The site on bacterial small ribosomal subunit protein uS17 poses a mixed chemical problem. Its strands and loops put greasy valine and isoleucine side chains alongside polar and basic groups, so a binder must cover nonpolar surface without stranding groups that need hydrogen bonds.

Target: MERVVNKQIRQGVVISAKMNKTRVVVGQMVTHHRLYGKTIRRHKKYYVHDEKNISQVGDYVEIVSSRPLSRLKRWQLRKVIKKGNI

Starting nanobody: QVQLVESGGGLVQTGGSLRLSCAASGRTSILYIVGWFRQAPGKEREFVSSIRLRSGSTFYANSVKGRFTISRDNAKNTVYLQMNSLKAEDTAVYYCAAAVIYLSDPSEQELYAYWGQGTQVTVSS

Predicted structure:
Amino acid sequence: MERVVNKQIRQGVVISAKMNKTRVVVGQMVTHHRLYGKTIRRHKKYYVHDEKNISQVGDYVEIVSSRPLSRLKRWQLRKVIKKGNI
Amino acid sequence: QVQLVESGGGLVQTGGSLRLSCAASGRTSILYIVGWFRQAPGKEREFVSSIRLRSGSTFYANSVKGRFTISRDNAKNTVYLQMNSLKAEDTAVYYCAAAVIYLSDPSEQELYAYWGQGTQVTVSS
């Protein structure tokens, strides 16, 4: 009997590429506010491993959850969906 | 990439005026918001004002409302901060910053991807 590994997938925009093989990606989190039934949009930061340095600030990317690669890096770059400046 | 260059800082007397400029170059089409932040000696950097580049919507910190006006010239990729009725408390290094995502709260400085090197504003009596 084999265990199924659940992977979480997120999408967001690269806002920092200052460190080698590390990116900061921001995704939008949607939350319903119970008091008035309003939709609230929040930003969440992800620290993302980009082994080949293929993503740049402004790129829209897909990231996948992984084992911790460092204290903050728990995500890996899966692909660049859309390059910035299109 | 994007470069931001501030200019227009200087020494001015209390009650005087200055106009800061932030010129953006490079891949400027990815920018959504340009904002101004400032940092006085020994203090944390704080939000001053911002403008959404497409809509022209403006935001101001309470401490500068009515005295500062932010504006943009999209053809020149330049944002301006007109600072009037300057006070000693306005003395700081002023930084231009730009975000590559839409910000519902433009004061969240950690979400700005690009920063200029800063321009000094000194208000003396």

All structures and binding outcomes here are computer predictions, not measurements. Residues are numbered sequentially along each chain, not by an antibody scheme. Each round edits the nanobody's CDR1 or CDR3 loop, or both, starting from the best design so far, called the parent.

## Round 1: position 29

Ser29 in CDR1 grazes target Asn85. How does threonine in place of Ser29 compare with the parent?

Prediction: It probably matches the parent. Thr29 packs and hydrogen-bonds with target Asn85, and binder Arg27 reaches that residue's backbone, but these additions bring no clear benefit. Serine stays.

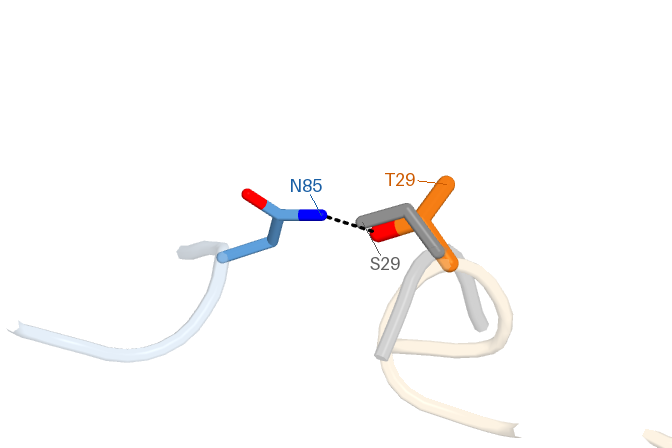
Threonine in place of Ser29 by target Asn85, with the old side chain gray, the new one orange and the target blue. Each close-up shows one of several predicted models, with close polar atoms joined by dashes; the description keeps to bonds found in a majority of the models.

## Round 2: position 27

Arg27 in CDR1 hydrogen-bonds to the backbone of target Val57 and Gly84. Does leucine in place of Arg27 bind more tightly?

Prediction: No, far less tightly, with no reliable bound arrangement. Leucine cannot donate side-chain hydrogen bonds, so the loop probably loses an anchor. Arginine stays.

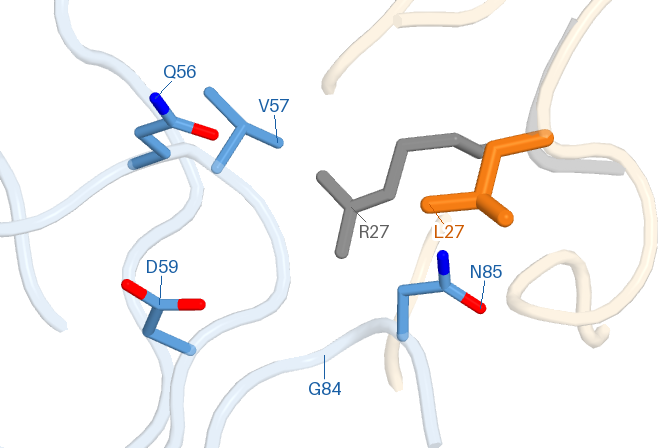
Leucine in place of Arg27, near target Val57 and Gly84.

## Round 3: position 29

Would glutamine in place of Ser29, which brushes target Asn85, be a gain or a loss?

Prediction: Neither, so serine stays. Gln29 makes no lasting contact, and binder Arg27 loses its bond to target Gly84. That bond and position 29 both seem to matter little.

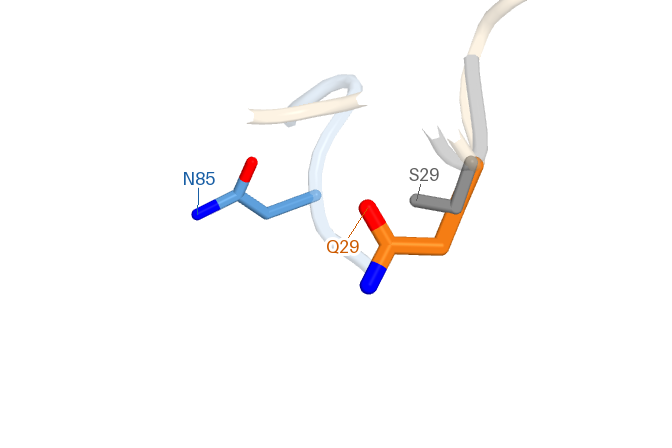
Glutamine in place of Ser29, near target Asn85.

## Round 4: positions 30 and 110

Ile30 in CDR1 rests against target Gly84 and Asn85, while Glu110 in CDR3 skims target Ile15 and Lys45. Is binding lost with glutamate in place of Ile30 and tyrosine in place of Glu110?

Prediction: Yes, it declines sharply, and the model cannot place the variant confidently. Burying a charge at 30 or removing one near target Lys45 could be responsible. Neither edit is kept.

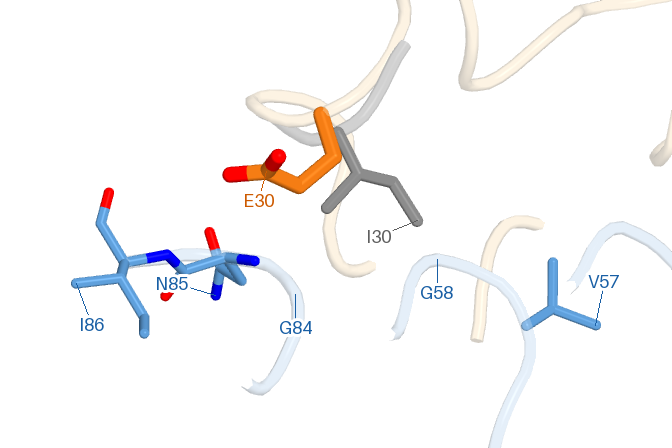
Glutamate in place of Ile30, laid onto the parent's pose near target Gly84 and Asn85.

## Round 5: position 102

Tyr102 in CDR3 hydrogen-bonds to target His43 through its own backbone. Say we put phenylalanine in place of Tyr102: gain, loss or no real change?

Prediction: No real change. Phe102 only brushes target His43, suggesting that both the hydroxyl and that backbone bond are dispensable. Tyrosine stays.

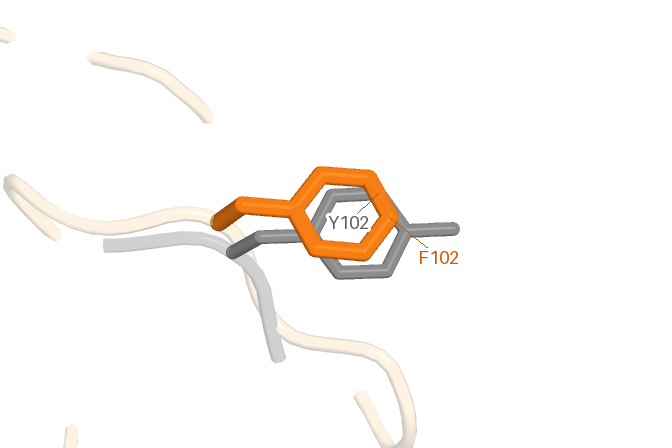
Phenylalanine in place of Tyr102, with no target residue close enough to draw.

## Round 6: positions 30 and 100

Ile30 lies against target Gly84 and Asn85, and Val100 in CDR3 against target Ile15, Val57 and Gly58. Where does aspartate in place of Ile30, with tyrosine in place of Val100, stand?

Prediction: Far behind the parent, with no dependable pose. Either a charge or a bulky ring could disrupt this close packing. Both edits are dropped.

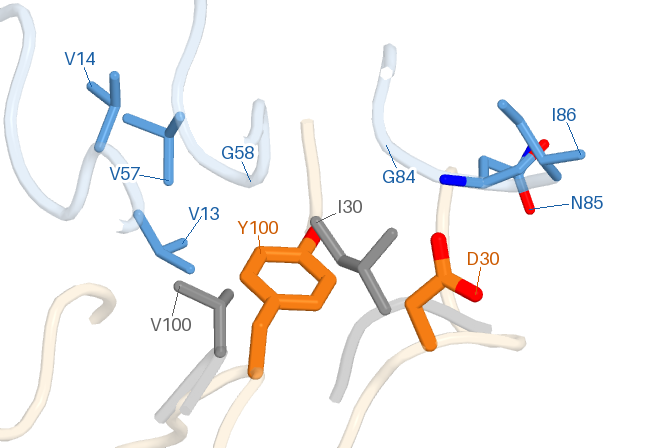
Aspartate in place of Ile30 and tyrosine in place of Val100, laid onto the parent's pose near target Val57, Gly58 and Gly84.

## Round 7: position 100

Val100 nestles against target Ile15, Val57 and Gly58. How does isoleucine in place of Val100 compare?

Prediction: It probably underperforms the parent, and its placement is uncertain. Isoleucine keeps the branched, nonpolar chemistry and adds one carbon, so space here is likely tight. Valine stays.

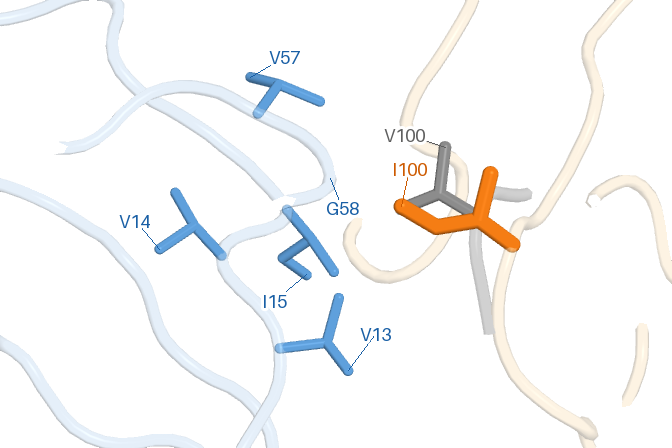
Isoleucine in place of Val100, near target Ile15, Val57 and Gly58.

## Round 8: positions 111 and 114

In CDR3, Leu111 leans on target His43 and Tyr114 on target Val57. Does phenylalanine in place of Leu111, with histidine in place of Tyr114, bind more tightly?

Prediction: No, far less tightly, and no convincing complex emerges. Phenylalanine may crowd its site, or the smaller, more polar histidine may cover the valine poorly. Neither is kept.

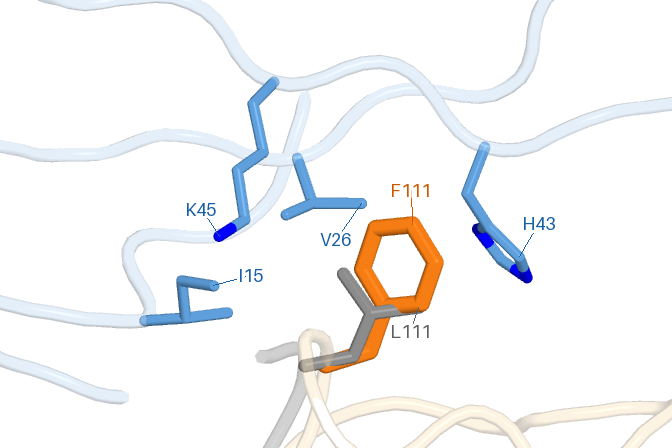
Phenylalanine in place of Leu111, near target His43 and Lys45.

## Round 9: positions 30 and 114

Ile30 meets target Gly84 and Asn85, and Tyr114 covers target Val57. Would valine in place of Ile30 and proline in place of Tyr114 be a gain or a loss?

Prediction: A large loss, with no trustworthy pose. Both edits remove packing surface, and proline also constrains the backbone, so either could be at fault. The parent stands.

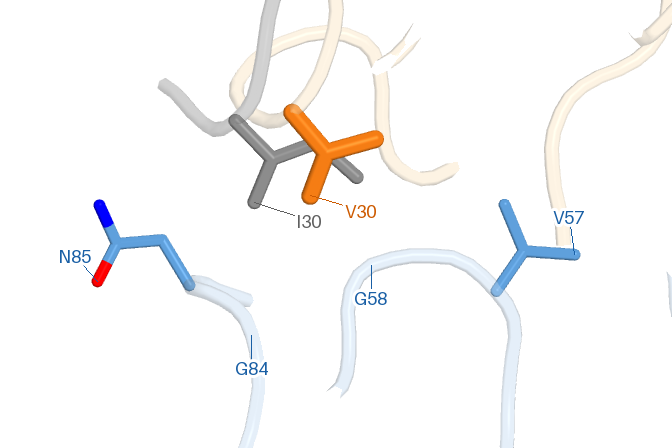
Valine in place of Ile30, near target Val57, Gly84 and Asn85.

## Round 10: position 113

Ala113 in CDR3 sits against target Ile15. Is binding lost with serine in place of Ala113?

Prediction: No, it is gained. Ser113 hydrogen-bonds to the backbone of target Ile15, probably satisfying a polar group while adding little bulk. This variant becomes the parent.

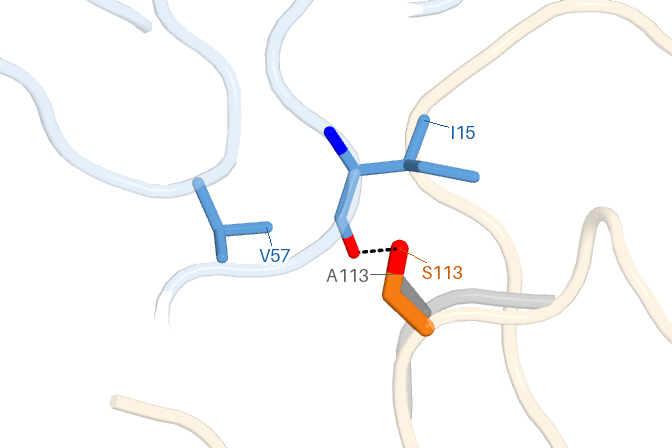
Serine in place of Ala113, near target Ile15 and Val57.

## Round 11: positions 108 and 113

Glu108 in CDR3 grazes target His43, and Ser113 bonds to the backbone of target Ile15. Say we put leucine in place of Glu108 and glutamine in place of Ser113: gain, loss or no real change?

Prediction: A large loss, leaving the pose unresolved. Glutamine may be too long to reproduce serine's bond, though the lost charge at 108 could also matter. Neither is kept.

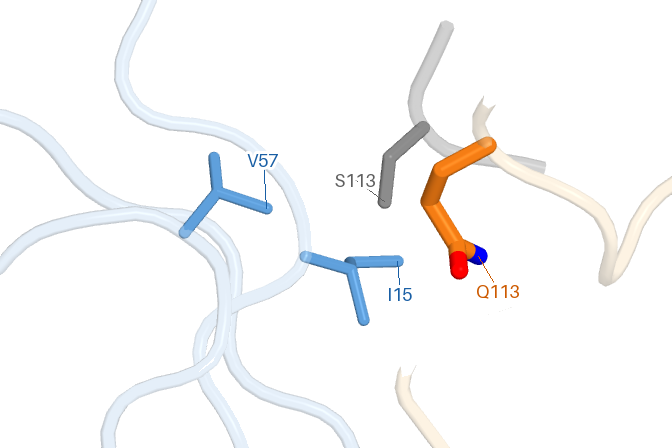
Glutamine in place of Ser113, near target Ile15 and Val57.

## Round 12: positions 27 and 108

Arg27 bonds to the backbone of target Val57, and Glu108 lightly touches target His43. Where does tyrosine in place of both Arg27 and Glu108 stand?

Prediction: Far behind the parent, without a credible pose. Losing arginine could suffice, as round 2 suggests, but the effect at 108 is not isolated. Both edits are dropped.

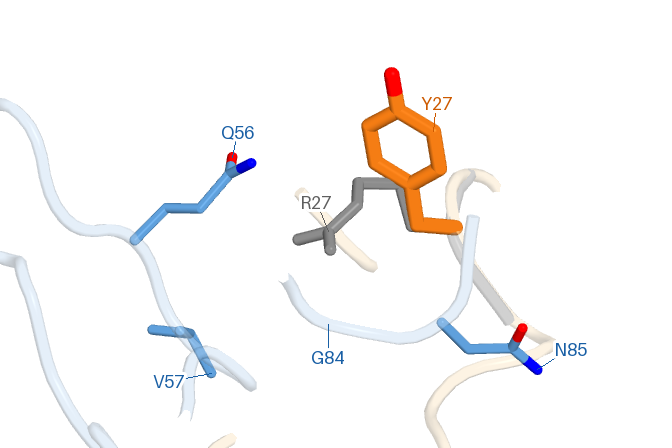
Tyrosine in place of Arg27, laid onto the parent's pose near target Val57 and Gly84.

## Round 13: positions 33 and 107

Neither Ile33 in CDR1 nor Ser107 in CDR3 touches the target consistently. How does glutamine in place of Ile33, with glycine in place of Ser107, compare?

Prediction: It probably outperforms the parent, and both edits carry forward. Neither new residue makes lasting contact, and binder Ile101 loses its packing against target Ile15. The contacts do not explain the gain; altered loop shape is one possibility.

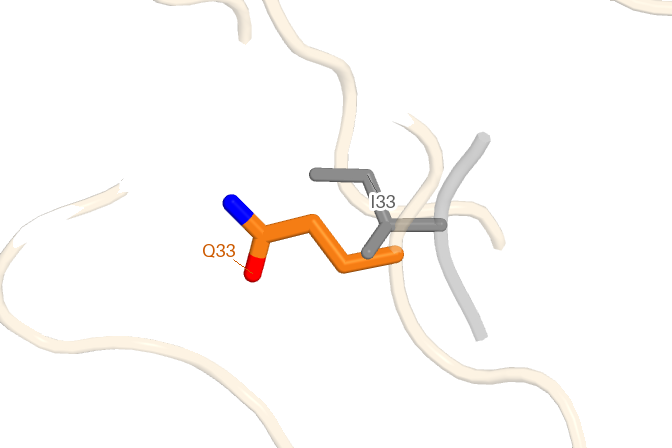
Glutamine in place of Ile33, with no target residue close enough to draw.

## Round 14: position 30

Ile30 now packs against target Val57 and Gly84. Does phenylalanine in place of Ile30 bind more tightly?

Prediction: No, far less tightly. Phe30 lies against target Asn85 instead, as does binder Arg27, which loses its bond to target Val57. The ring seems to fit poorly and displace the neighboring anchor. Isoleucine stays.

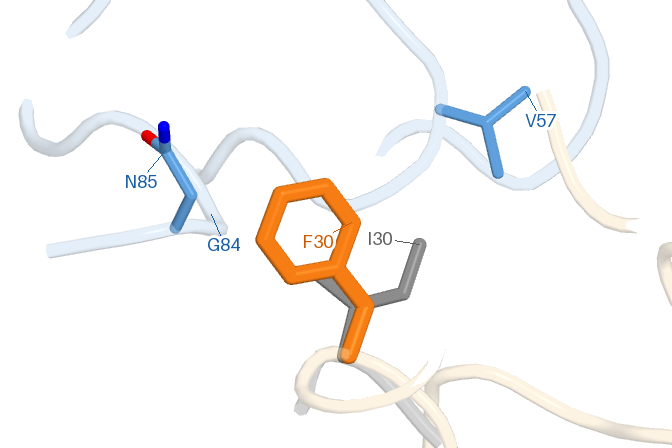
Phenylalanine in place of Ile30, near target Val57, Gly84 and Asn85.

## Round 15: positions 30 and 104

Ile30 contacts target Val57 and Gly84. Ser104 in CDR3 hydrogen-bonds to the backbone of target Arg41 and, through its own backbone, to target His43. Would methionine in place of Ile30 and glutamine in place of Ser104 be a gain or a loss?

Prediction: A loss. Met30 shifts to target Asn85, and Gln104 rests on target His43 without serine's bonds. Binder Ile101 regains target Ile15, but binder Arg27 again lets go of target Val57. Either edit could be costly, and neither is kept.

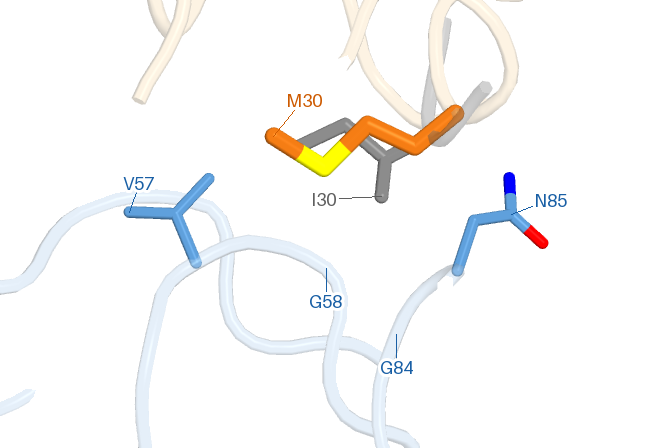
Methionine in place of Ile30, near target Val57, Gly84 and Asn85.

## Round 16: positions 102 and 103

The backbone of Tyr102 bonds to target His43, which Leu103 only skims. Is binding lost with arginine in place of Tyr102 and isoleucine in place of Leu103?

Prediction: No, it is preserved. Both new residues graze target His43, and binder Ile101 regains target Ile15. Such glancing positions seem tolerant, but the parent stands.

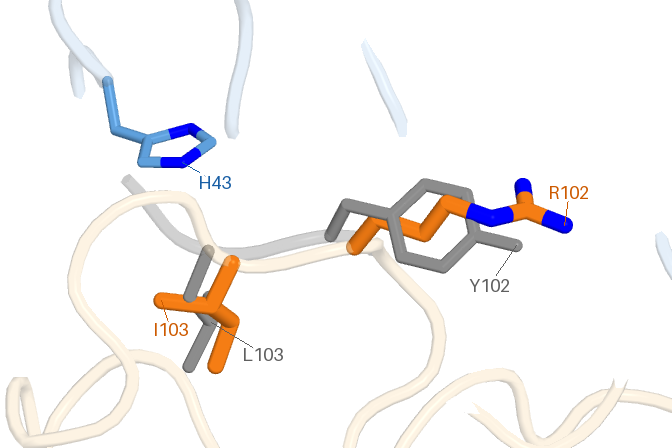
Arginine in place of Tyr102 and isoleucine in place of Leu103, near target His43.

## Round 17: positions 111 and 113

Leu111 packs against target His43 and Lys45, and Ser113 bonds to the backbone of target Ile15. Say we put phenylalanine in place of Leu111 and glutamate in place of Ser113: gain, loss or no real change?

Prediction: A large loss, with no settled pose. Both edits add bulk, so crowding is plausible, though neither is tested alone. Both are dropped.

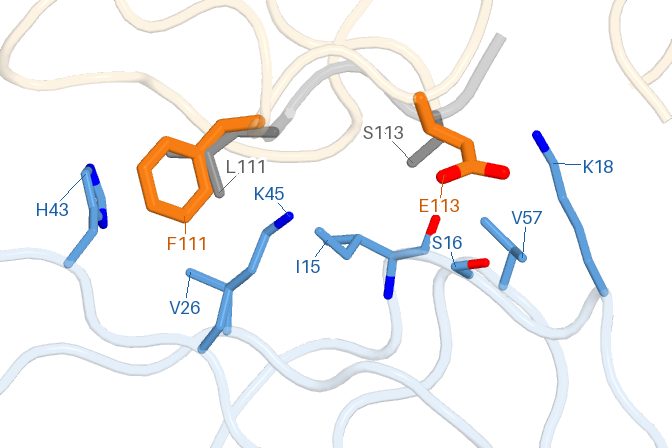
Phenylalanine in place of Leu111 and glutamate in place of Ser113, near target Ile15, His43 and Lys45.

## Round 18: positions 103 and 104

Leu103 brushes target His43, while Ser104 hydrogen-bonds with target Arg41 and His43. Where does tryptophan in place of Leu103, with asparagine in place of Ser104, stand?

Prediction: Behind the parent, which stays. Trp103 spreads over target Val26, Gln28 and His43 and bonds to the histidine through its own backbone, while Asn104 hardly reaches it. The new packing may not repay the lost grip at 104.

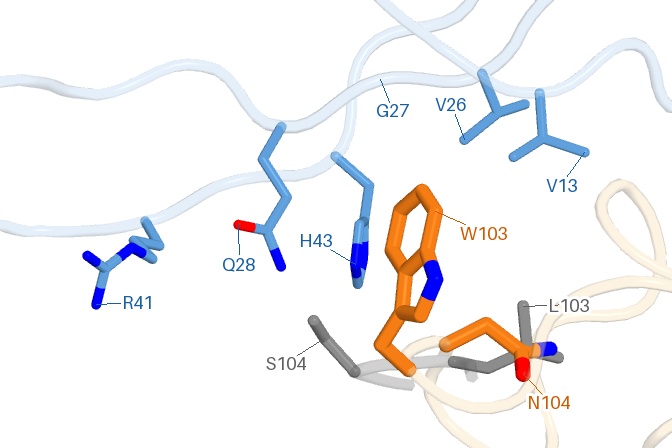
Tryptophan in place of Leu103 and asparagine in place of Ser104, near target Val26, Gln28, Arg41 and His43.

## Round 19: positions 102 and 104

Tyr102 and Ser104 both bond to target His43 through their backbones, and Ser104 also bonds to the backbone of target Arg41. How does aspartate in place of Tyr102, with leucine in place of Ser104, compare?

Prediction: It probably outperforms the parent, and both edits are kept. Asp102 only grazes target His43. Leu104 retains the backbone bond and packs against target Gln28, Arg41, Arg42 and His43, likely using their nonpolar portions. Aspartate may also suit the basic surroundings, so the credit cannot be assigned.

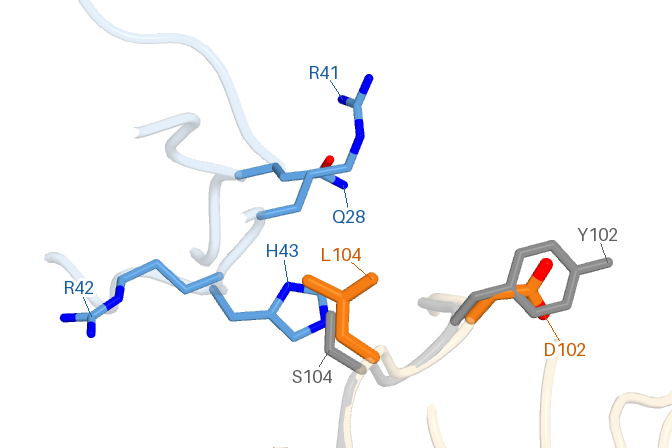
Aspartate in place of Tyr102 and leucine in place of Ser104, near target Gln28, Arg41, Arg42 and His43.

## What this target wants

The best design comes from round 19 and carries Gln33, Asp102, Leu104, Gly107 and Ser113. It is predicted to bind far better than the start, with moderate confidence in the modelled interface.

Final nanobody: QVQLVESGGGLVQTGGSLRLSCAASGRTSILYQVGWFRQAPGKEREFVSSIRLRSGSTFYANSVKGRFTISRDNAKNTVYLQMNSLKAEDTAVYYCAAAVIDLLDPGEQELYSYWGQGTQVTVSS

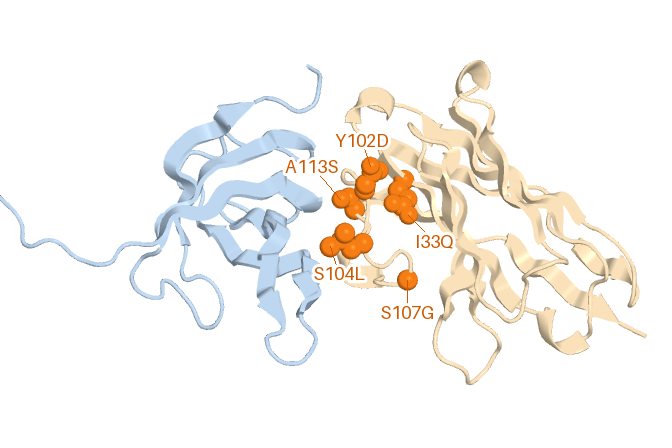
The final complex, with the target pale blue, the binder pale orange and changed side chains as orange spheres.

Around target Val57, the predictions favor a close fit: binder Arg27 bonding to the backbone, with Ile30, Val100 and Tyr114 supplying nonpolar packing. Binder Ile101, never edited, covers target Val13 and Val26, and position 113 favors serine's small hydroxyl beside the backbone of target Ile15.

On the basic stretch from target Arg41 to Lys45, the favored design packs leucines at 104 and 111, keeps the backbone bond from 104 to target His43, and forms a salt bridge from Glu110 to target Lys45. The evidence for these residues, and for Tyr114, Gln33 and Gly107, comes from paired edits. Binder positions 29 and 102 appear tolerant.

The predictions argue against removing Arg27, enlarging Val100 or replacing Ile30 and, less certainly, against an aromatic ring at 111 or a long side chain at 113. They favor added contacts that leave the existing anchors in place.